Side-chain replacements in an antibody Fv modelled against a DUF982 protein

The target was a DUF982 domain-containing protein from Phyllobacterium.

Target sequence: MRDLPFPYVTIETEQLGGTRNISSVEEAADFLEMYWPIKKGEKFVEAKQACIEALEGKIMCTAARSAFIEAAKEADIYVAEKRL

Starting Fv, with heavy chain (HC) and light chain (LC) each numbered sequentially: VH: QVQLQQSDAELVKPGASVKISCKASGYTSEGNRSHWAKQKPEQGLEWIGYINPETGTTKYNEKFKGKATLTADKSSSTAYMQLNSLTSEDSAVYFCKRTGSNHWGQGTTLTVSS VL: DIQMTQSPASLSVSVGETVTITCRASENIGLFLAWYQQKQGKSPQLLVYAVKNLADGVPSRFSGSGSGTQYSLKINSLQSEDFGSYYCQHSSDYPRTFGGGTRLEIK

Every structure and outcome described here was computed by structure prediction, and no binding was measured.

1. The first variant combined E to D at HC position 30 with Y to S at HC position 50. HC E30 had only grazed target G17, G18 and T19, whereas HC Y50 had hydrogen-bonded to target D76. The variant ranked far worse than the starting design and was discarded. No reliable binding pose emerged. Serine is probably too short to put its hydroxyl where tyrosine did, although the effects of the two replacements could not be separated.

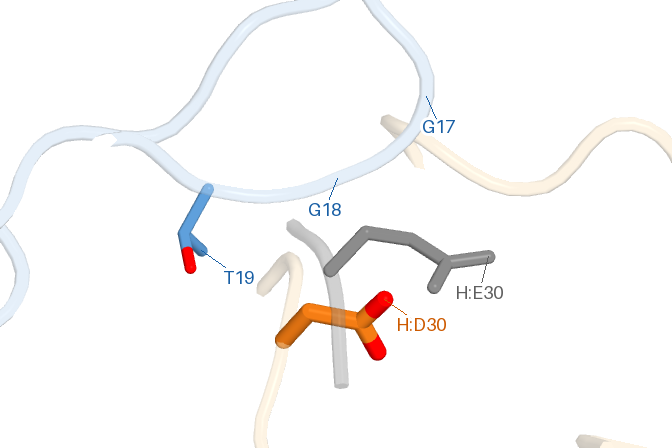
E to D at HC position 30 beside target G17, G18 and T19, with the old side chain in gray, the new one in orange and target residues in blue. These views use one predicted model apiece and draw its polar contacts as dashes; only those that persist from model to model count as bonds in the text.

2. The replacement T to N at HC position 99 altered a CDR-H3 residue that had rested against target E14. The ranking was essentially unchanged, and the starting design was retained. The asparagine lay against both E12 and E14 of the target, suggesting that either small polar side chain suited this acidic patch.

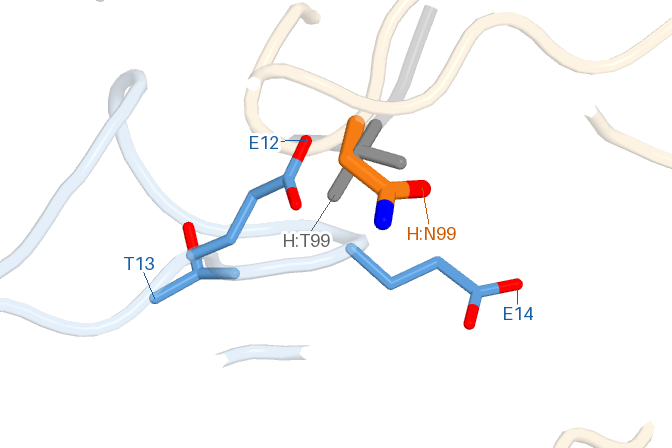
T to N at HC position 99, with target E12, T13 and E14.

3. In CDR-H2, N to K at HC position 52 accompanied T to H at HC position 55. Both original residues had hydrogen-bonded to target D76, and HC N52 had also packed against it. This pair underperformed severely in silico and was dropped. The complex could not be modelled with confidence. Although lysine complements aspartate in charge, the site may have required short donors in exact positions, which larger side chains could not supply.

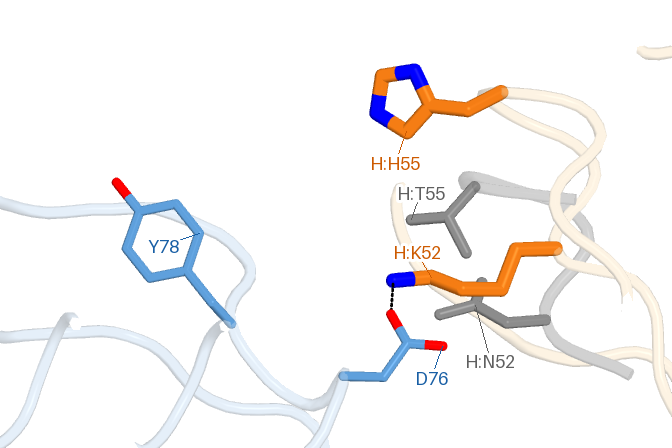
N to K at HC position 52 and T to H at HC position 55, with target D76 and Y78.

4. Three replacements were made together: E to S at HC position 54, G to K at LC position 30 and F to N at LC position 32. Only LC F32 had engaged the target steadily, lying against M34, W36 and K39. The variant ranked higher and became the best design so far. LC K30 packed against target K39 and formed a hydrogen bond to it involving the backbone, while LC N32 barely reached the phenylalanine's former partners. HC S54 stayed clear of the target, but HC R33 gained a salt bridge to target E14. Removing an acid and adding a base may have suited this largely acidic surface, though no single replacement could be credited.

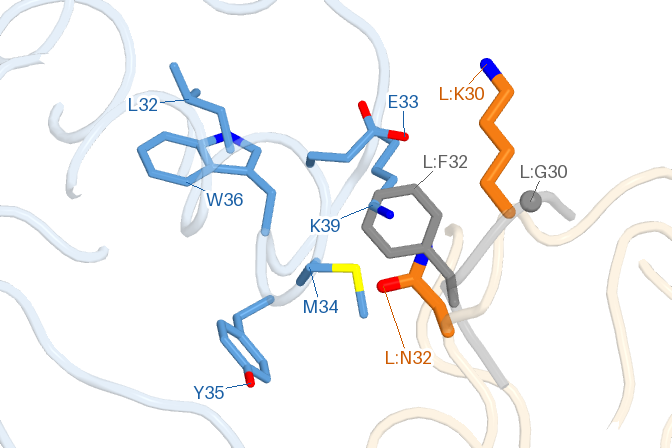
F to N at LC position 32 and G to K at LC position 30, with target L32 through W36 and K39.

5. The next replacement was Y to P at HC position 50, the tyrosine hydrogen-bonded to target D76. It ranked far below the best design so far and was rejected. The prediction gave no dependable pose. Proline has no hydroxyl to offer the aspartate and may also have distorted the local backbone. Since it was the only change, the tyrosine appeared important in its own right.

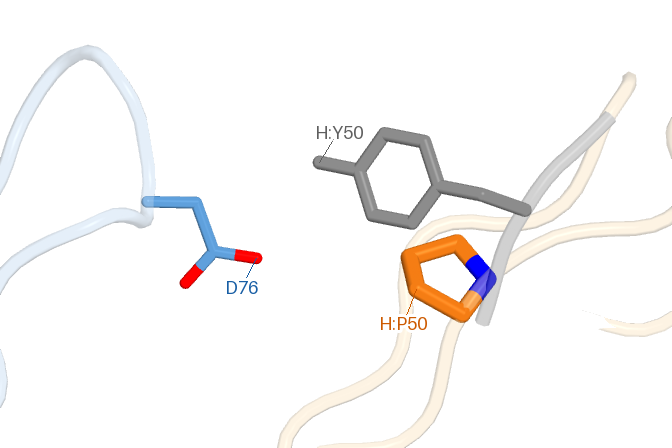
Y to P at HC position 50, with target D76.

6. With E to Y at HC position 30, an aromatic ring took the place of a glutamate that had just brushed target T19. The variant ranked about level with the best design so far and was not adopted. The tyrosine made no lasting target contact, which suggested that this peripheral position needed no negative charge and could accommodate a large side chain.

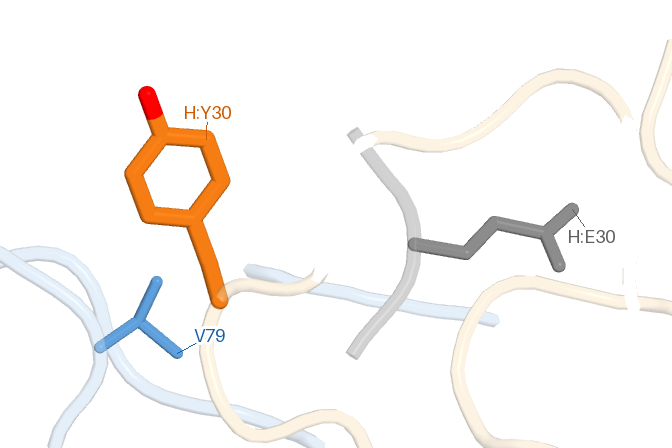
E to Y at HC position 30 near target V79, with the old binder laid onto the new pose.

7. The replacement S to L at HC position 101 concerned a CDR-H3 residue with no consistent target contact. The variant was expected to be a much stronger binder and became the best design so far. The leucine also stayed off the target, but contacts shifted elsewhere. LC E27 gained a salt bridge to target K39, LC N28 a backbone hydrogen bond to the same lysine, and LC K30 a hydrogen bond to the backbone of target E33. LC K30 stopped packing against target K39, and HC G100 lost its backbone bond to target G17. The leucine may have acted indirectly, by changing how CDR-H3 sat within the Fv and thus how the LC met the target.

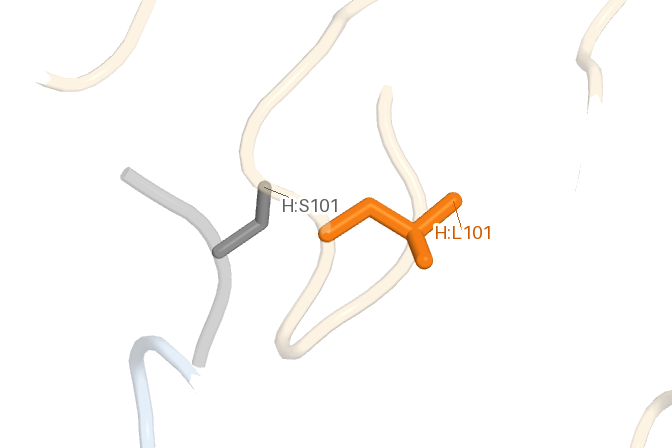
S to L at HC position 101, with no target residue close enough to be drawn.

8. This variant carried G to F at HC position 100, N to P at HC position 102 and R to Y at LC position 96. HC G100 had skimmed target residues E14 to G18, and HC N102 had grazed target L16. LC R96 had formed a salt bridge with target E14 and a hydrogen bond to the backbone of target P37. The combination ranked far lower and was set aside, with no credible pose obtained. Loss of the arginine's charge, crowding by phenylalanine or a proline constraint on CDR-H3 could each have been responsible.

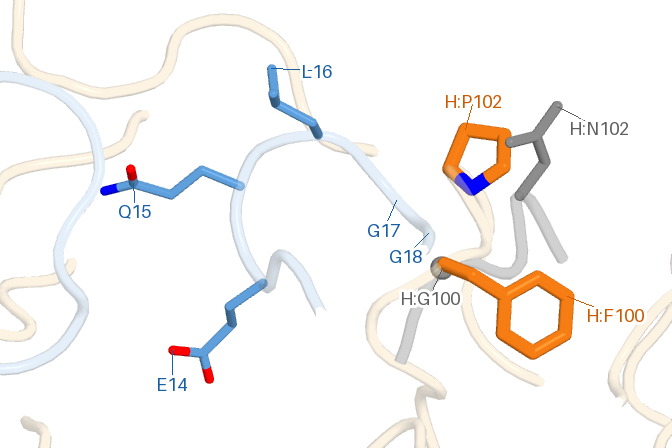
G to F at HC position 100 and N to P at HC position 102, with target E14 through G18.

9. The replacement L to V at LC position 31 shortened a side chain that had packed against target M34 and Y35. The variant was predicted to be a much weaker binder, and leucine was kept. No trustworthy pose was found. Valine is also hydrophobic but branches next to the backbone, so this patch probably depended on the reach and shape of leucine.

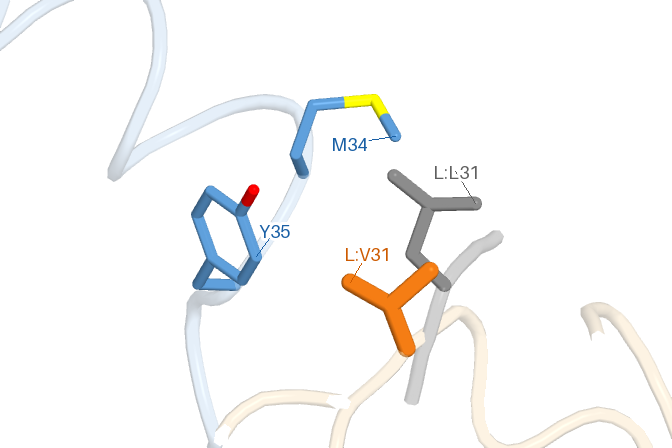
L to V at LC position 31, with target M34 and Y35.

10. Here P to L at HC position 53 was paired with T to N at HC position 99. The proline had made no stable target contact, and the threonine by then lay against target E12 and E14. The pair outperformed the best design so far in silico and was carried forward. HC L53 remained away from the target, HC N99 packed against target E12 alone, and LC D56 came to rest on target L16. Asparagine had been neutral in variant 2, so releasing the proline constraint in CDR-H2 may have helped, but the background had changed and the leucine was never tested alone.

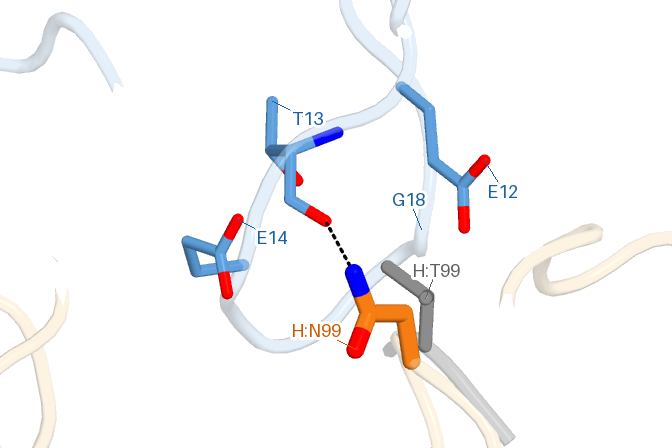
T to N at HC position 99, with target E12, T13, E14 and G18.

11. In CDR-H1, S to L at HC position 29 was combined with E to T at HC position 30. The serine had lacked a regular target partner, and the glutamate had lightly touched target G17, G18 and T19. The ranking was far worse, so neither was kept. HC L29 made no steady contact, HC T30 only brushed target T19, and LC D56 left target L16. These modest differences did not explain so large a decline.

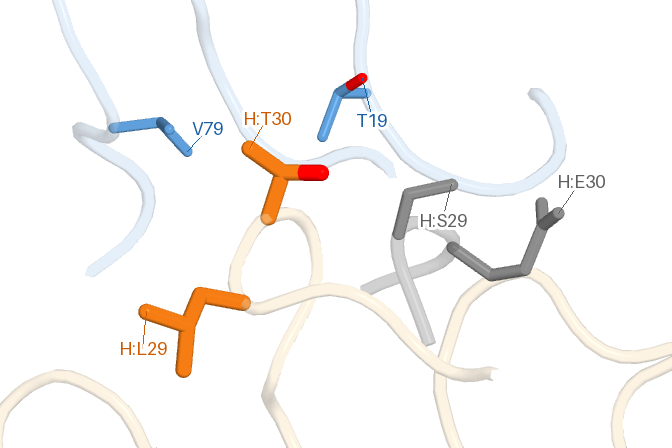
E to T at HC position 30 and S to L at HC position 29 near target T19 and V79, with the old binder laid onto the new pose.

12. The replacements were T to K at HC position 28, which had no persistent target contact, and Y to P at LC position 94, which had packed against target I38. The variant underperformed by a wide margin in silico and was abandoned. Its pose was too uncertain to interpret. Proline may have removed the aromatic cover from the isoleucine or reshaped CDR-L3, although a contribution from the lysine could not be excluded.

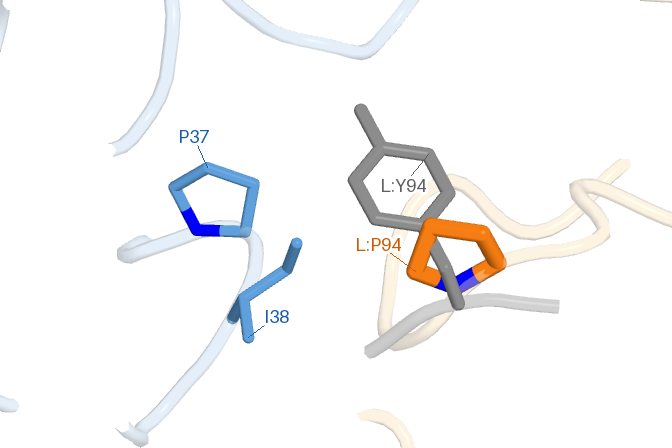
Y to P at LC position 94, with target P37 and I38.

13. The replacement S to M at HC position 34 enlarged a residue that had not steadily touched the target. It ranked lower, and serine was retained. Methionine did not engage the target either, but HC T55 lost its hydrogen bond to target D76 and LC D56 its contact with target L16. The extra bulk may have displaced neighboring loops from within the Fv.

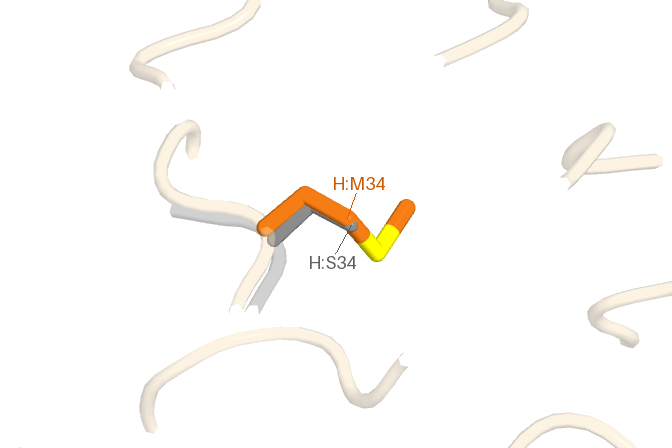
S to M at HC position 34, with no target residue near enough to be shown.

14. This variant joined Y to F at LC position 49 with S to K at LC position 91. The framework tyrosine had lain against target Q15, and the CDR-L3 serine against target E14. A much weaker binder was predicted, and both replacements were discarded. The model settled on no convincing pose. Despite its favorable charge, lysine may have been too long for a site near target E14, already paired with HC R33 and LC R96. The missing tyrosine hydroxyl may also have mattered.

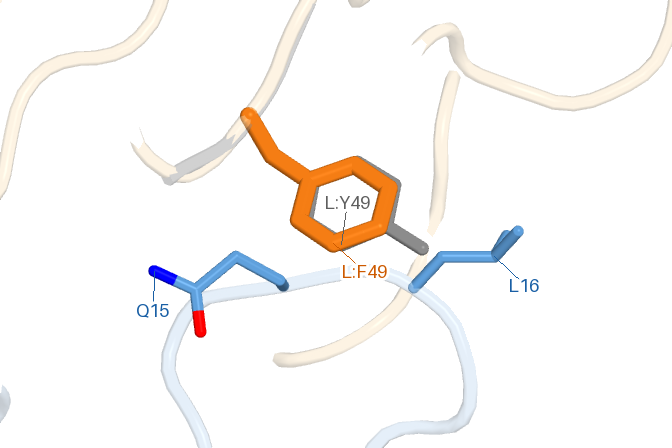
Y to F at LC position 49 beside target Q15 and L16, with the variant laid onto the earlier design's pose.

15. The replacement N to M at LC position 32 removed an amide that by then packed against target Y35 and hydrogen-bonded to the backbone of target W36. The variant ranked worse and was not taken further. Methionine lay against both aromatic residues, but the hydrogen bond disappeared, as did the contact between LC D56 and target L16. Hydrophobic packing apparently did not make up for the lost polar interaction.

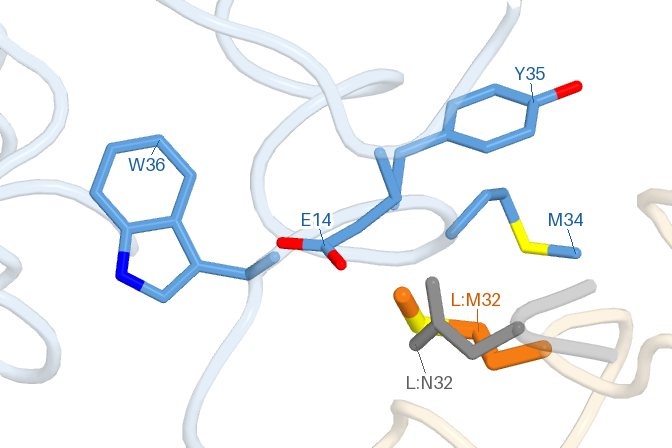
N to M at LC position 32, with target E14, M34, Y35 and W36.

16. The next variant combined Y to M at HC position 50, D to G at LC position 56 and Y to E at LC position 94. The original residues had, respectively, hydrogen-bonded to target D76, rested on target L16 and covered target I38. It ranked far lower and was rejected, with no reliable pose to examine. Methionine lacks the tyrosine hydroxyl, glycine has no side chain to pack, and glutamate is a poor partner for isoleucine, so any of them could have contributed.

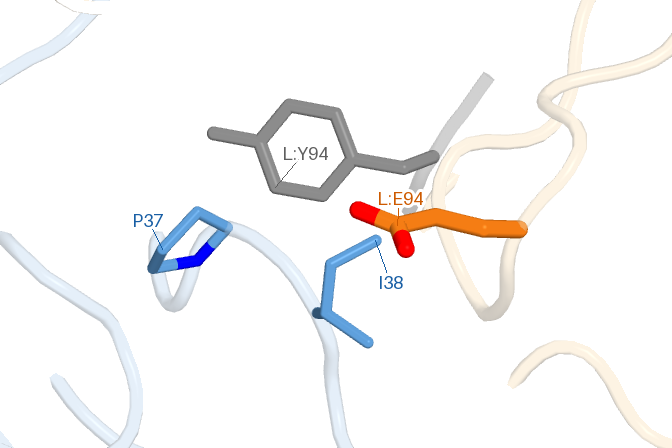
Y to E at LC position 94, with target P37 and I38.

17. CDR-L1 received E to H at LC position 27, N to D at LC position 28 and N to Q at LC position 32. LC E27 had by then only grazed target K39, while LC N28 had formed a backbone hydrogen bond with it. LC N32 had touched target Y35 and bonded to the backbone of target W36. The variant underperformed heavily in silico and was dropped. LC Q32 preserved the asparagine's interactions and also reached target K39, but LC H27 and D28 held no steady contacts. LC K30 lost its salt bridge and hydrogen bond to target E33 and its packing on target M34. HC N99 and G100 gained contacts with target E14, which apparently did not offset the loosening of CDR-L1.

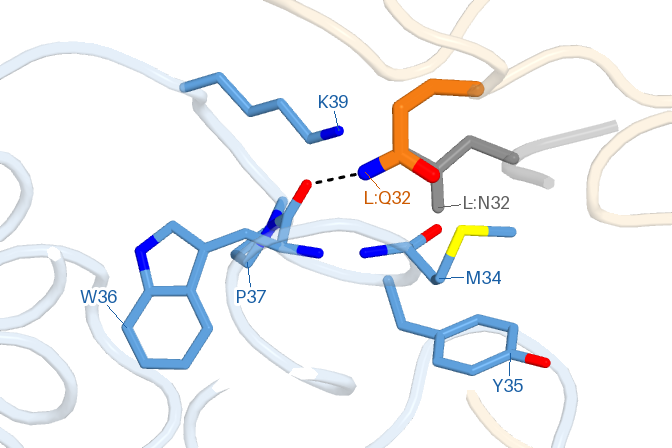
N to Q at LC position 32, with target M34 through P37 and K39.

18. The replacement E to T at HC position 30 was made alone, at the glutamate that had skimmed target G17, G18 and T19. It ranked far worse and was not kept. Threonine had no steady target contact, LC L31 and N32 both lost target Y35, and LC D56 lost target L16. This replacement could therefore have accounted for the decline in variant 11. Since tyrosine had been tolerated earlier, branching next to the CDR-H1 backbone seemed a likelier cause than lost charge, though the distant effects remained unexplained.

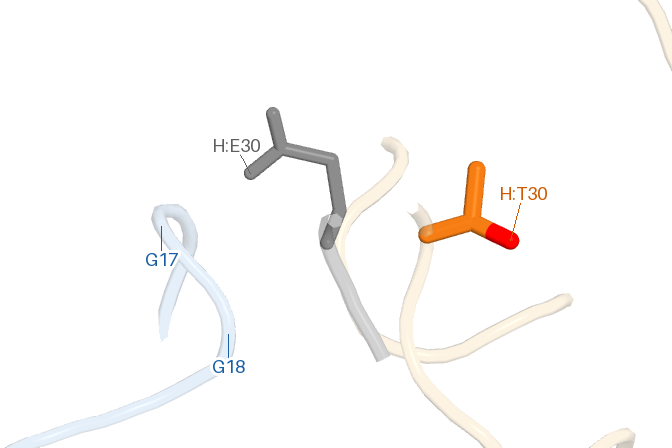
E to T at HC position 30, with target G17 and G18.

The best design overall was variant 10, which ranked far higher than the start and had a confidently predicted interface. It carried P to L at position 53, E to S at 54, T to N at 99 and S to L at 101 in the HC, with G to K at position 30 and F to N at 32 in the LC.

Final sequence: VH: QVQLQQSDAELVKPGASVKISCKASGYTSEGNRSHWAKQKPEQGLEWIGYINLSTGTTKYNEKFKGKATLTADKSSSTAYMQLNSLTSEDSAVYFCKRNGLNHWGQGTTLTVSS VL: DIQMTQSPASLSVSVGETVTITCRASENIKLNLAWYQQKQGKSPQLLVYAVKNLADGVPSRFSGSGSGTQYSLKINSLQSEDFGSYYCQHSSDYPRTFGGGTRLEIK

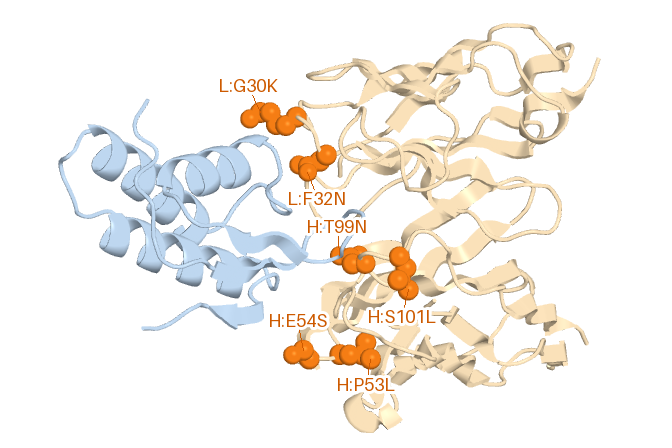
The whole final complex, with the target in pale blue, the binder in pale orange and side chains that differ from the start as orange spheres.

Taken together, the predictions favored a binder that met the target's acidic loops with well-placed polar groups. Target D76 was held by neutral hydrogen-bond donors at HC Y50, N52 and T55. Target E12 and E14 were paired with arginines, both with HC R33 and E14 also with LC R96, while the small polar HC N32, HC N99 and LC S91 lay alongside. At the target's edge formed by Q15 and L16, the contacts came from LC Y49, LC D56 and HC N102.

Along target E33 to K39, the favored arrangement was a lysine at LC position 30 for E33, a leucine at LC position 31 for M34 and Y35, and an amide at LC position 32 for the W36 backbone. LC Y94 covered target I38, and LC N28 and D93 bonded to target K39. Away from the target, leucine at HC position 101 gave the clearest single predicted gain.

The single replacements that the predictions disfavored were proline at HC position 50, threonine at HC position 30, methionine at HC position 34 or LC position 32, and valine at LC position 31. With less certainty, because these were tested only in combinations, they also argued against enlarging HC N52, HC T55, HC G100 or LC S91, and against giving up LC Y94 or R96.